Mutations in a minibinder against a Rhodobacterales solute-binding protein

The target was a solute-binding protein family 3/N-terminal domain-containing protein from Rhodobacterales: MIRALALVLLAAPATAETLRIGTEAGFAPYIMATGSGELMGFDKDMGDEICARLRADCEWVTVQWDGIIDGLLVGDYDMIIGGMAASAARAQRVDFSQGYLGGGAGASAFVGLRDDIDPSGARIAVQAATVYSEHLIGSGNDVMLVRTGQDALDAVRSGAATLAFGSPTYLERMLLTTYRDLRVVSTIDMPVDPTAIAFRPDDDALRARVDLVLTGMLSDGTINDIAAVWFPARDDT

The starting design was a 78-residue minibinder: VAQAGSKKRLEKKIEKLVEVFESMMQQSDADDDTVKEAKEEFKEILKKAKKAKTPEEFLKIINPLIELILKFQVGSPE

Co-folded model of the target and the binder:
């Protein structure tokens, strides 16, 4: 009697695919952490819905922003969801989903102790691994890379740098609160790329699956419903 | 069909935003006057939250809480 060799290896396990999501939990309102470490925000709600539609078990991995692309490339996680603009410089290293939020006209600001400082001769502090540092490095400025936007402002206050450079909305908030001794020196036009999910260049299959889910969420109003909770209209007086 | 703005889900988000803000205040390097002003604004938001009953009213609580949190964020939002 010849025993038939049963290929039991074709039996699909009942377990869902595990996906890991890299994020930085200090980027309100995209993603934030409670005091106990629980994640919340626009990107948390969107990422959880993507994973639910994929029928995947997703694990969120909190990392520092300045190493977030490196961690993706070495396989510490499978995608980045956390308010990341799909800039051309980043697109040389990673592949992006379609954009799901933002894009279009934008600006950047220089901040200093006086409003008459010429940026072209100044040492400029800027948060590393941001679209702002990419802009300055590409322009040949004298750049001091720091870990946070607050560190950039501290560098100006201490005299370690002459100017800080970054988001006008972030900088203006800080000048009205903690850094009232600093001034907006000037602004420049800087188009904003849309927010998108980042993937390793060799993972086209995952990117295509996530893009299909994003198309559904954009067309059925899910993205807009989530955005309405987290990105309220500014209250101008 | 449930919307992202349902009353229960919005109440949960407000509770978590309160936890985020309280954690940021404990770790803030901001001067004492800035922290004090923020805590007073926070108290007014909580008074409004106790009165809220509809999803629209809860959404009006979320906006000021987010704006308050953004004042103490340590990094650029990009």
């Amino acid at each position: 009697m010849i025993r038939a060799l049963a290929l039991v290896l074709l039996a699909a396990p009942a377990t869902a695919e595990t996906l890991r999501i890299g994020t930085e939990a200090g980027f309100a309102p995209y993603i934030m952490a409670t005091g106990s470490g629980e994640l919340m925000g626009f990107d948390k709600d969107m990422g959880d819905e993507i994973c639910a539609r994929l029928r995947a078990d997703c694990e969120w991995v909190t990392v520092q922003w300045d190493g977030i692309i490196d961690g993706l490339l070495v396989g510490d996680y499978d995608m980045i969801i956390g308010g990341m603009a799909a800039s051309a410089a980043r697109a040389q290293r990673v592949d992006f989903s379609q954009g799901y939020l933002g894009g279009g006209a934008g600006a950047s600001a220089f901040v200093g102790l006086r409003d008459d400082i010429d940026p072209s001769g100044a040492r400029i502090a800027v948060q590393a691994a941001t679209v702002y540092s990419e802009h300055l490095i590409g322009s040949g400025n004298d750049v001091m890379l720091v870990r946070t936007g607050q560190d950039a402002l501290d560098a100006v206050r201490s005299g370690a740098a002459t100017l800080a450079f970054g988001s006008p909305t972030y900088l203006e908030r800080m000048l009205l609160t903690t850094y009232r001794d600093l001034r907006v020196v000037s602004t420049i036009d800087m188009p904003v790329d849309p927010t998108a999910i980042a993937f390793r260049p060799d993972d086209d299959a995952l990117r295509a699956r996530v893009d299909l889910v994003l198309t559904g969420m954009l067309s059925d109003g899910t993205i807009n419903d989530i955005a309405a909770v987290w990105f309220p209209a500014r209250d101008d007086t | 069909v449930a919307q992202a703005g349902s009353k229960k889900r919005l109440e949960k988000k407000i509770e978590k935003l309160v936890e985020v803000f309280e954690s940021m205040m404990q770790q803030s390097d901001a001067d004492d006057d800035t922290v004090k002003e923020a805590k007073e604004e926070f108290k007014e938001i909580l008074k409004k939250a106790k009165k809220a009953k509809t999803p629209e009213e809860f959404l009006k609580i979320i906006n000021p809480l987010i704006e308050l949190i953004l004042k103490f964020q340590v990094g650029s939002p990009e």

The binder's first and third helices lay across a largely hydrophobic patch formed by target Ala28, Pro29, Met32, Met40, Val229 and Trp230, with salt bridges to target Glu38, Asp45 and Arg173. Its C-terminal tail ran past target Phe27, Gln150 and Tyr170. Every structure and binding outcome here came from computation, not experiment.

The first design made Ile66Val in the third helix, where isoleucine rested against target Pro29 and Trp230. Compared with the starting design, it was predicted to reduce affinity. Valine kept Pro29 but no longer reached Trp230, suggesting that the missing methyl group had filled useful space. Binder Glu67 and Ile69 also lost contacts, although Glu19 and Glu78 gained hydrogen bonds. The start remained the running best.

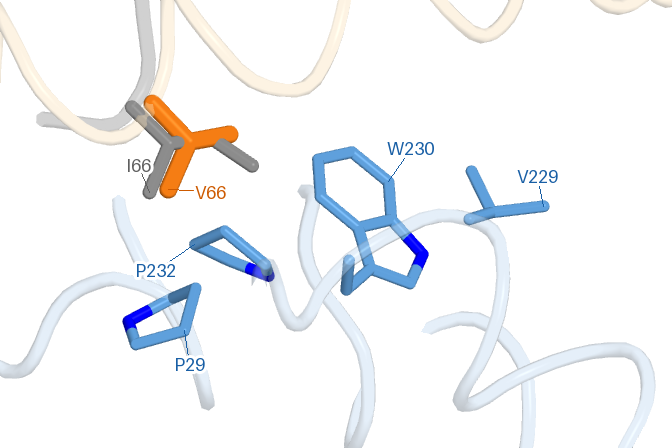
Ile66Val beside target Pro29 and Trp230, with the old side chain gray, the new one orange and target residues blue. Here and below, any dashes link polar atoms that lie close in one sampled model; a bond that most other predictions lack is treated as absent in the text.

Asn63His changed a third-helix residue that touched target Pro232. Predicted binding went up, and this design became the running best. Histidine kept that contact and added hydrogen bonds to the backbone of target Ala228 and Val229. Its longer side chain probably brought a donor within reach of carbonyls at the end of that target helix.

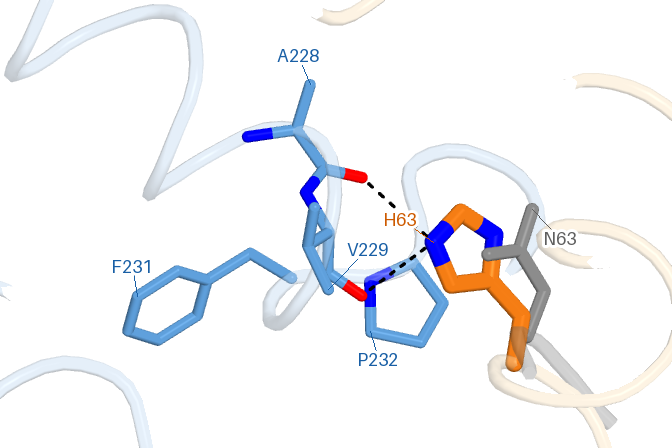
Asn63His with target Ala228, Val229 and Pro232.

Lys16Leu replaced a first-helix lysine that lay against target Thr34, Glu38 and Met40 and formed a salt bridge with the glutamate. Following the mutation, the modelled complex showed essentially unchanged binding, and lysine was retained. Leucine touched the same residues without the salt bridge, so packing may have mattered more here than charge.

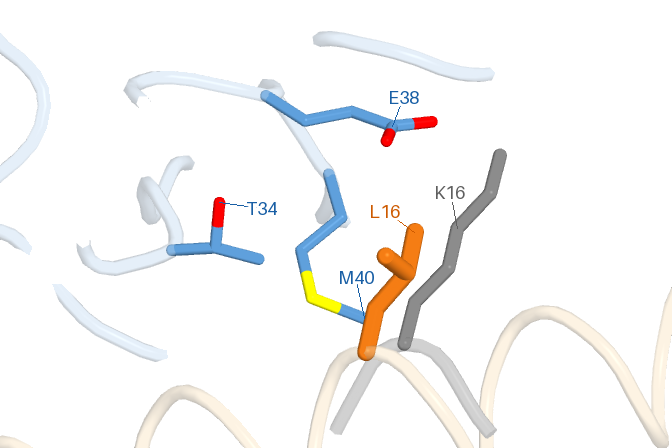
Lys16Leu with target Thr34, Glu38 and Met40.

Ile66Val was then tried with His63 in place, where the isoleucine touched target Pro29, Trp230 and Pro232. Against the running best, the variant roughly tied on predicted affinity and was not kept. Valine again held only Pro29. The contacts did not explain why the shorter side chain was tolerated this time.

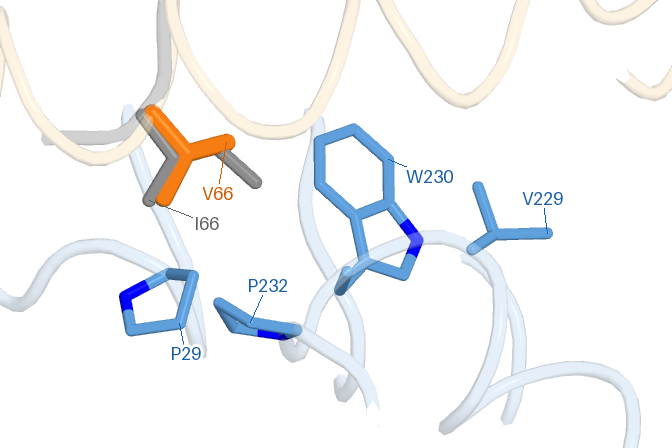
Ile66Val with target Pro29, Trp230 and Pro232.

Ala2Tyr enlarged a residue at the start of the first helix that only grazed target Asp225. It was predicted to preserve affinity, and alanine stayed. Tyrosine reached target Glu49, Thr222 and Ile226, while binder Ala4 met target Asp225 and Ile226. Extra contact at this edge apparently added little.

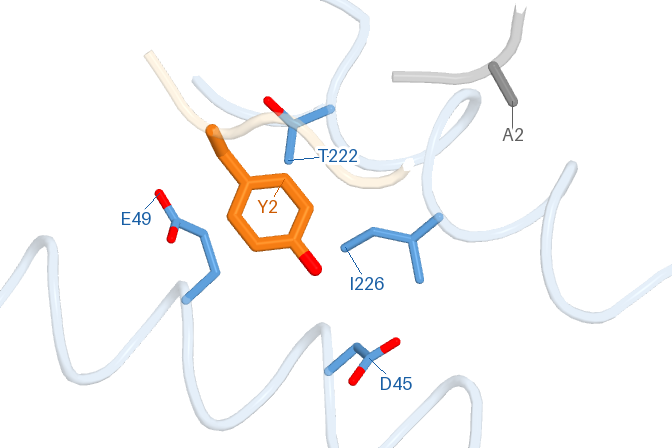
Ala2Tyr near target Glu49, Thr222 and Ile226, with the old binder laid onto the new pose.

Glu19Arg reversed the charge of a first-helix residue that leaned on target Thr34. Computed binding stayed about level, and the mutation was dropped. Arginine found no lasting partner on the target, and the binder adopted a different pose, so the comparison involved more than one side chain.

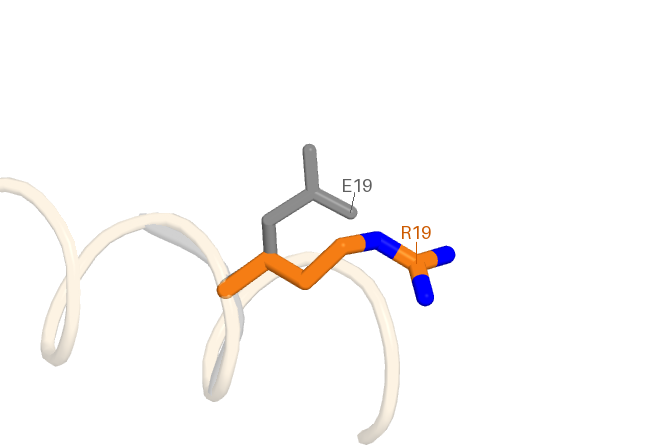
Glu19Arg, with the old binder laid onto the new pose and no target residue near enough to draw.

Leu59Gln put a polar side chain where a third-helix leucine sat against target Val229. The resulting complex showed about the same predicted binding, so leucine remained. Glutamine hydrogen-bonded to the Val229 backbone, binder His63 gained contact with target Phe231, and binder Asp31 paired with target Arg180. These gains may simply have offset the lost hydrophobic contact.

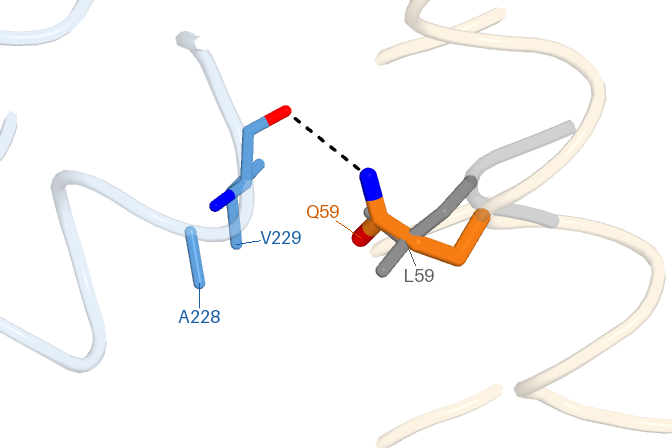
Leu59Gln with target Ala228 and Val229.

Glu78Asn altered the binder's C-terminal residue, which in the running best touched target Phe27. The variant won on predicted affinity and was carried forward along with His63. Asparagine stayed against Phe27 and hydrogen-bonded to the backbone of target Ala85, while its own backbone bonded to target Arg90. A shorter, neutral amide probably let the tail settle where both bonds could form.

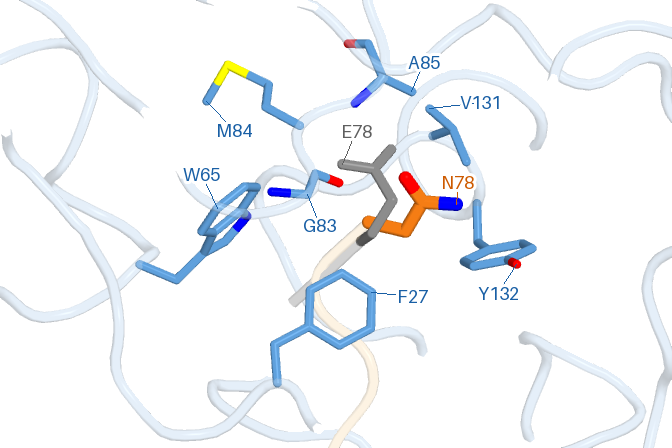
Glu78Asn among target Phe27, Trp65, Ala85 and Tyr132.

Gln73Trp replaced a tail glutamine that contacted target Phe27 and Ala28 and hydrogen-bonded to the Ala28 backbone. Compared with the running best, it was predicted to reduce affinity, and glutamine stayed. Tryptophan bonded instead to the backbone of target Gly26 and lay against Gly26, Ala28 and Met32. Binder Leu17 and Ile69 lost target Met32, and binder Val74 lost its backbone bond to target Gln150. The bulky ring likely disturbed its neighbours, outweighing new contacts made by binder Phe72 and Pro77.

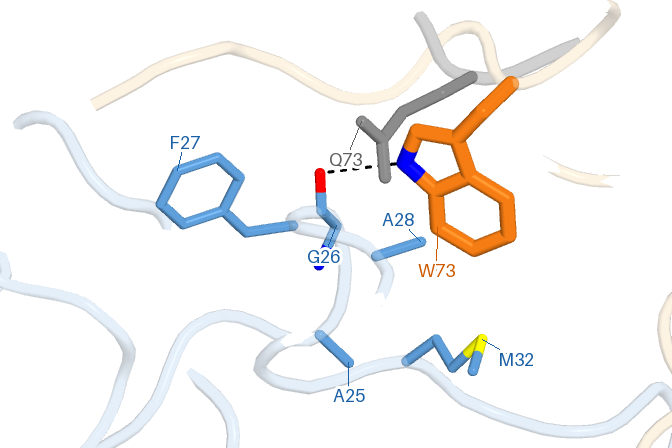
Gln73Trp with target Gly26, Phe27, Ala28 and Met32.

Asp31Tyr changed a binder loop residue that formed a salt bridge with target Arg180. Predicted binding hardly moved, and the mutation was not adopted. Tyrosine spread over target Thr177, Thr178 and Arg180, with hydrogen bonds to their backbone. Binder Glu19 gained contacts while Ile69 and Pro77 lost some, so gains and losses may have cancelled.

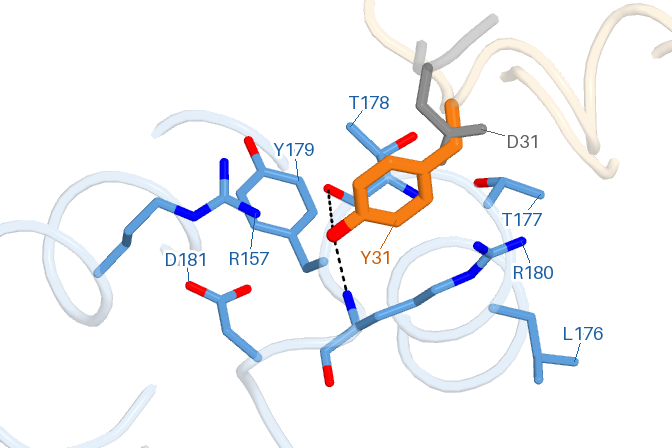
Asp31Tyr with target Thr177, Thr178 and Arg180.

Lys16Leu returned with Asn78 present, again removing a lysine that touched target Thr34 and Met40 and paired with target Glu38. Following the mutation, the modelled complex bound about as well as before, and lysine stayed. Leucine preserved the packing, while binder Val74 gained target Thr148 and binder Thr34 lost target Thr177. The salt bridge again looked dispensable.

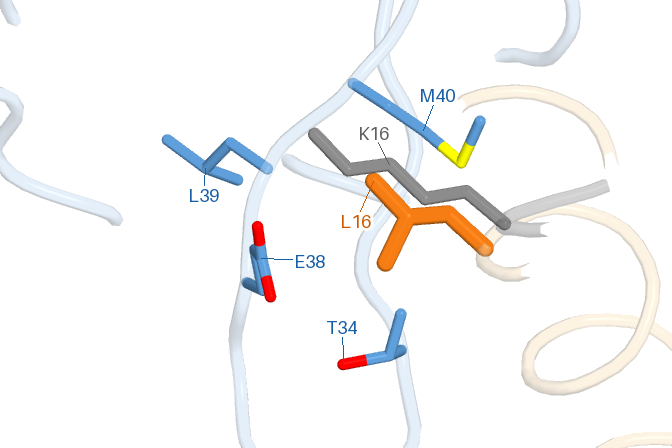
Lys16Leu with target Thr34, Glu38, Leu39 and Met40.

Asp31Pro put a rigid residue in place of the loop aspartate paired with target Arg180. Against the running best, it roughly tied on computed affinity and was set aside. Proline rested on target Thr178 and Arg180, and the backbone of binder Lys71 bonded to target Thr177. Binder Asp33 took over the salt bridge, which may have covered the loss.

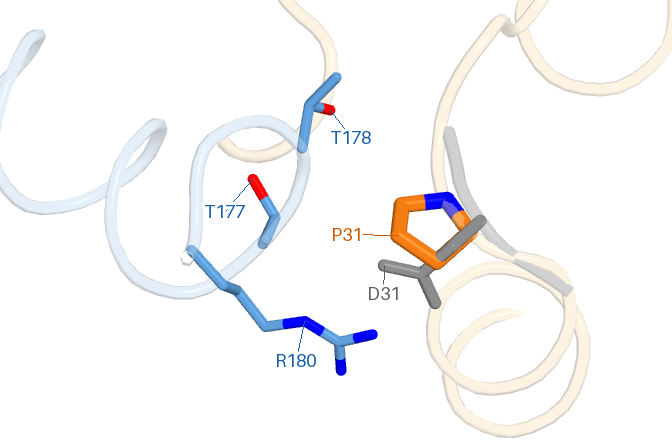
Asp31Pro with target Thr177, Thr178 and Arg180.

Ser23Thr added a methyl group to a first-helix residue that just brushed target Gly35. It was predicted to preserve affinity, and serine was kept. Threonine made fuller contact with Gly35, and binder Glu19 hydrogen-bonded to the backbone of target Gly35 and Ser36. This target loop seemed to offer little reward for closer contact.

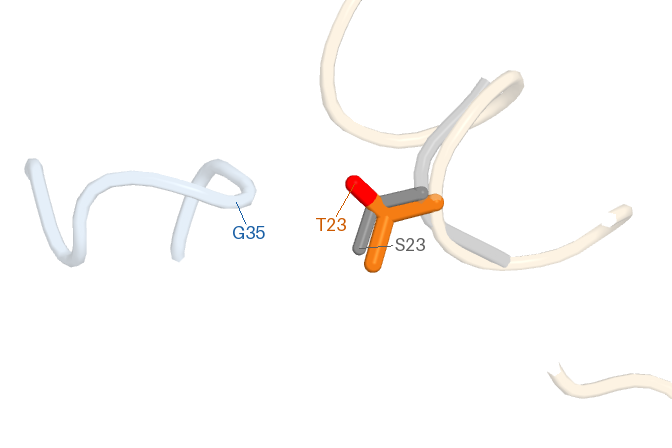
Ser23Thr beside target Gly35.

Glu19Lys placed a positive charge where the glutamate leaned on target Thr34. Predicted binding went down, and glutamate stayed. Like arginine, lysine made no stable contact and came with a different pose. Since arginine had tied, neither charge reversal nor the lost contact alone explained the drop.

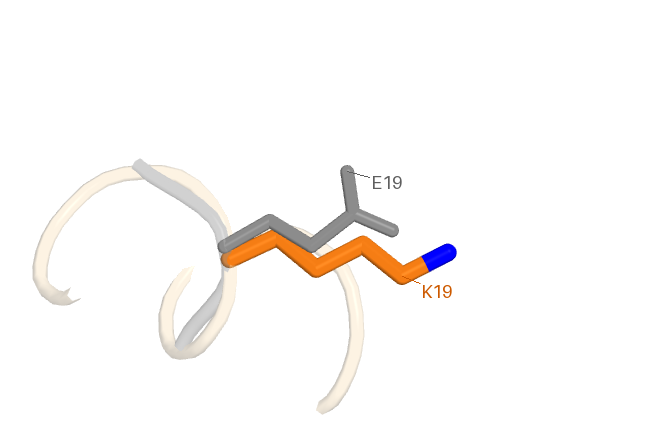
Glu19Lys, with the old binder laid onto the new pose and no target residue near enough to draw.

Leu70Glu introduced an acid where a third-helix leucine touched target Ala28 and Arg173. Following the mutation, predicted binding was about unchanged, and leucine remained. Glutamate kept both contacts and added a salt bridge to Arg173. Binder Lys71, Phe72 and Gln73 found new contacts, but Gln73 no longer lay against target Phe27 and Ala28, nor binder Ile69 against target Met32. Those losses, or the cost of stripping water from a charge, may have balanced the gains.

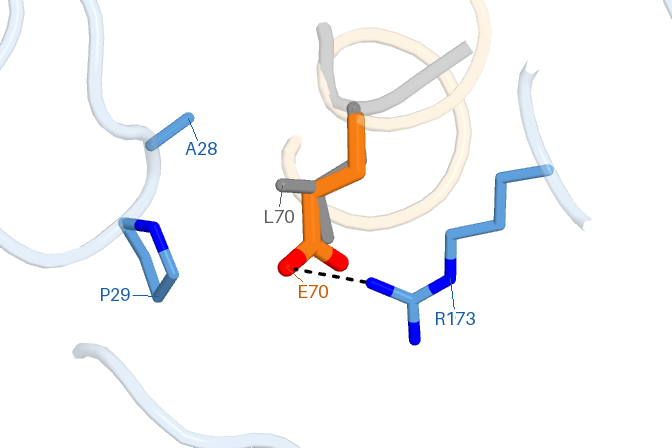
Leu70Glu with target Ala28, Pro29 and Arg173.

The best design overall carried Asn63His and Glu78Asn, had a confidently modelled interface, and was predicted to bind better than the start: VAQAGSKKRLEKKIEKLVEVFESMMQQSDADDDTVKEAKEEFKEILKKAKKAKTPEEFLKIIHPLIELILKFQVGSPN

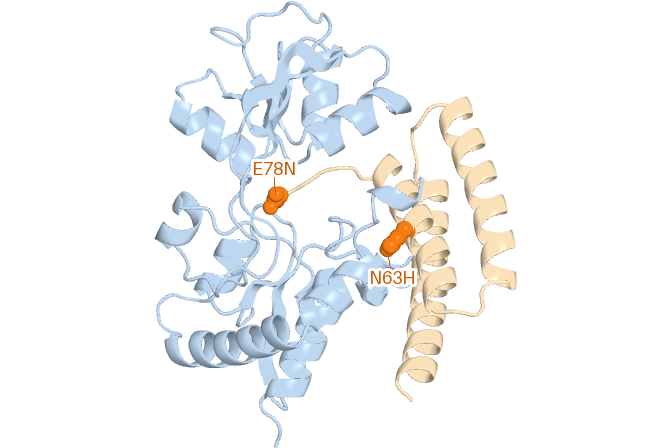
The final complex, with the target pale blue, the binder pale orange, and the side chains of binder His63 and Asn78 as orange spheres.

For this target, the predictions favored a hydrophobic face combined with polar groups that reach the target's backbone. Binder Leu10, Leu17, Val20, Leu59, Ile62, Ile66 and Ile69 covered the patch around target Met32, Val229 and Trp230, while binder Lys13 and Glu67 paired with target Asp45 and Arg173. Most of these positions were never mutated, so their importance was inferred from the structure. The clearest preferences were histidine at binder position 63, facing the backbone of target Ala228 and Val229, and a short neutral amide at 78, facing target Ala85 and Arg90. Isoleucine was the safer choice at 66, and glutamine suited 73.

The predictions argued against tryptophan at binder position 73 and lysine at 19, and less consistently against valine at 66. The mutations tried at 2, 16, 23, 31, 59 and 70 were tolerated without benefit, so an added contact, even a salt bridge or a hydrogen bond to the backbone, did not by itself signal better predicted binding.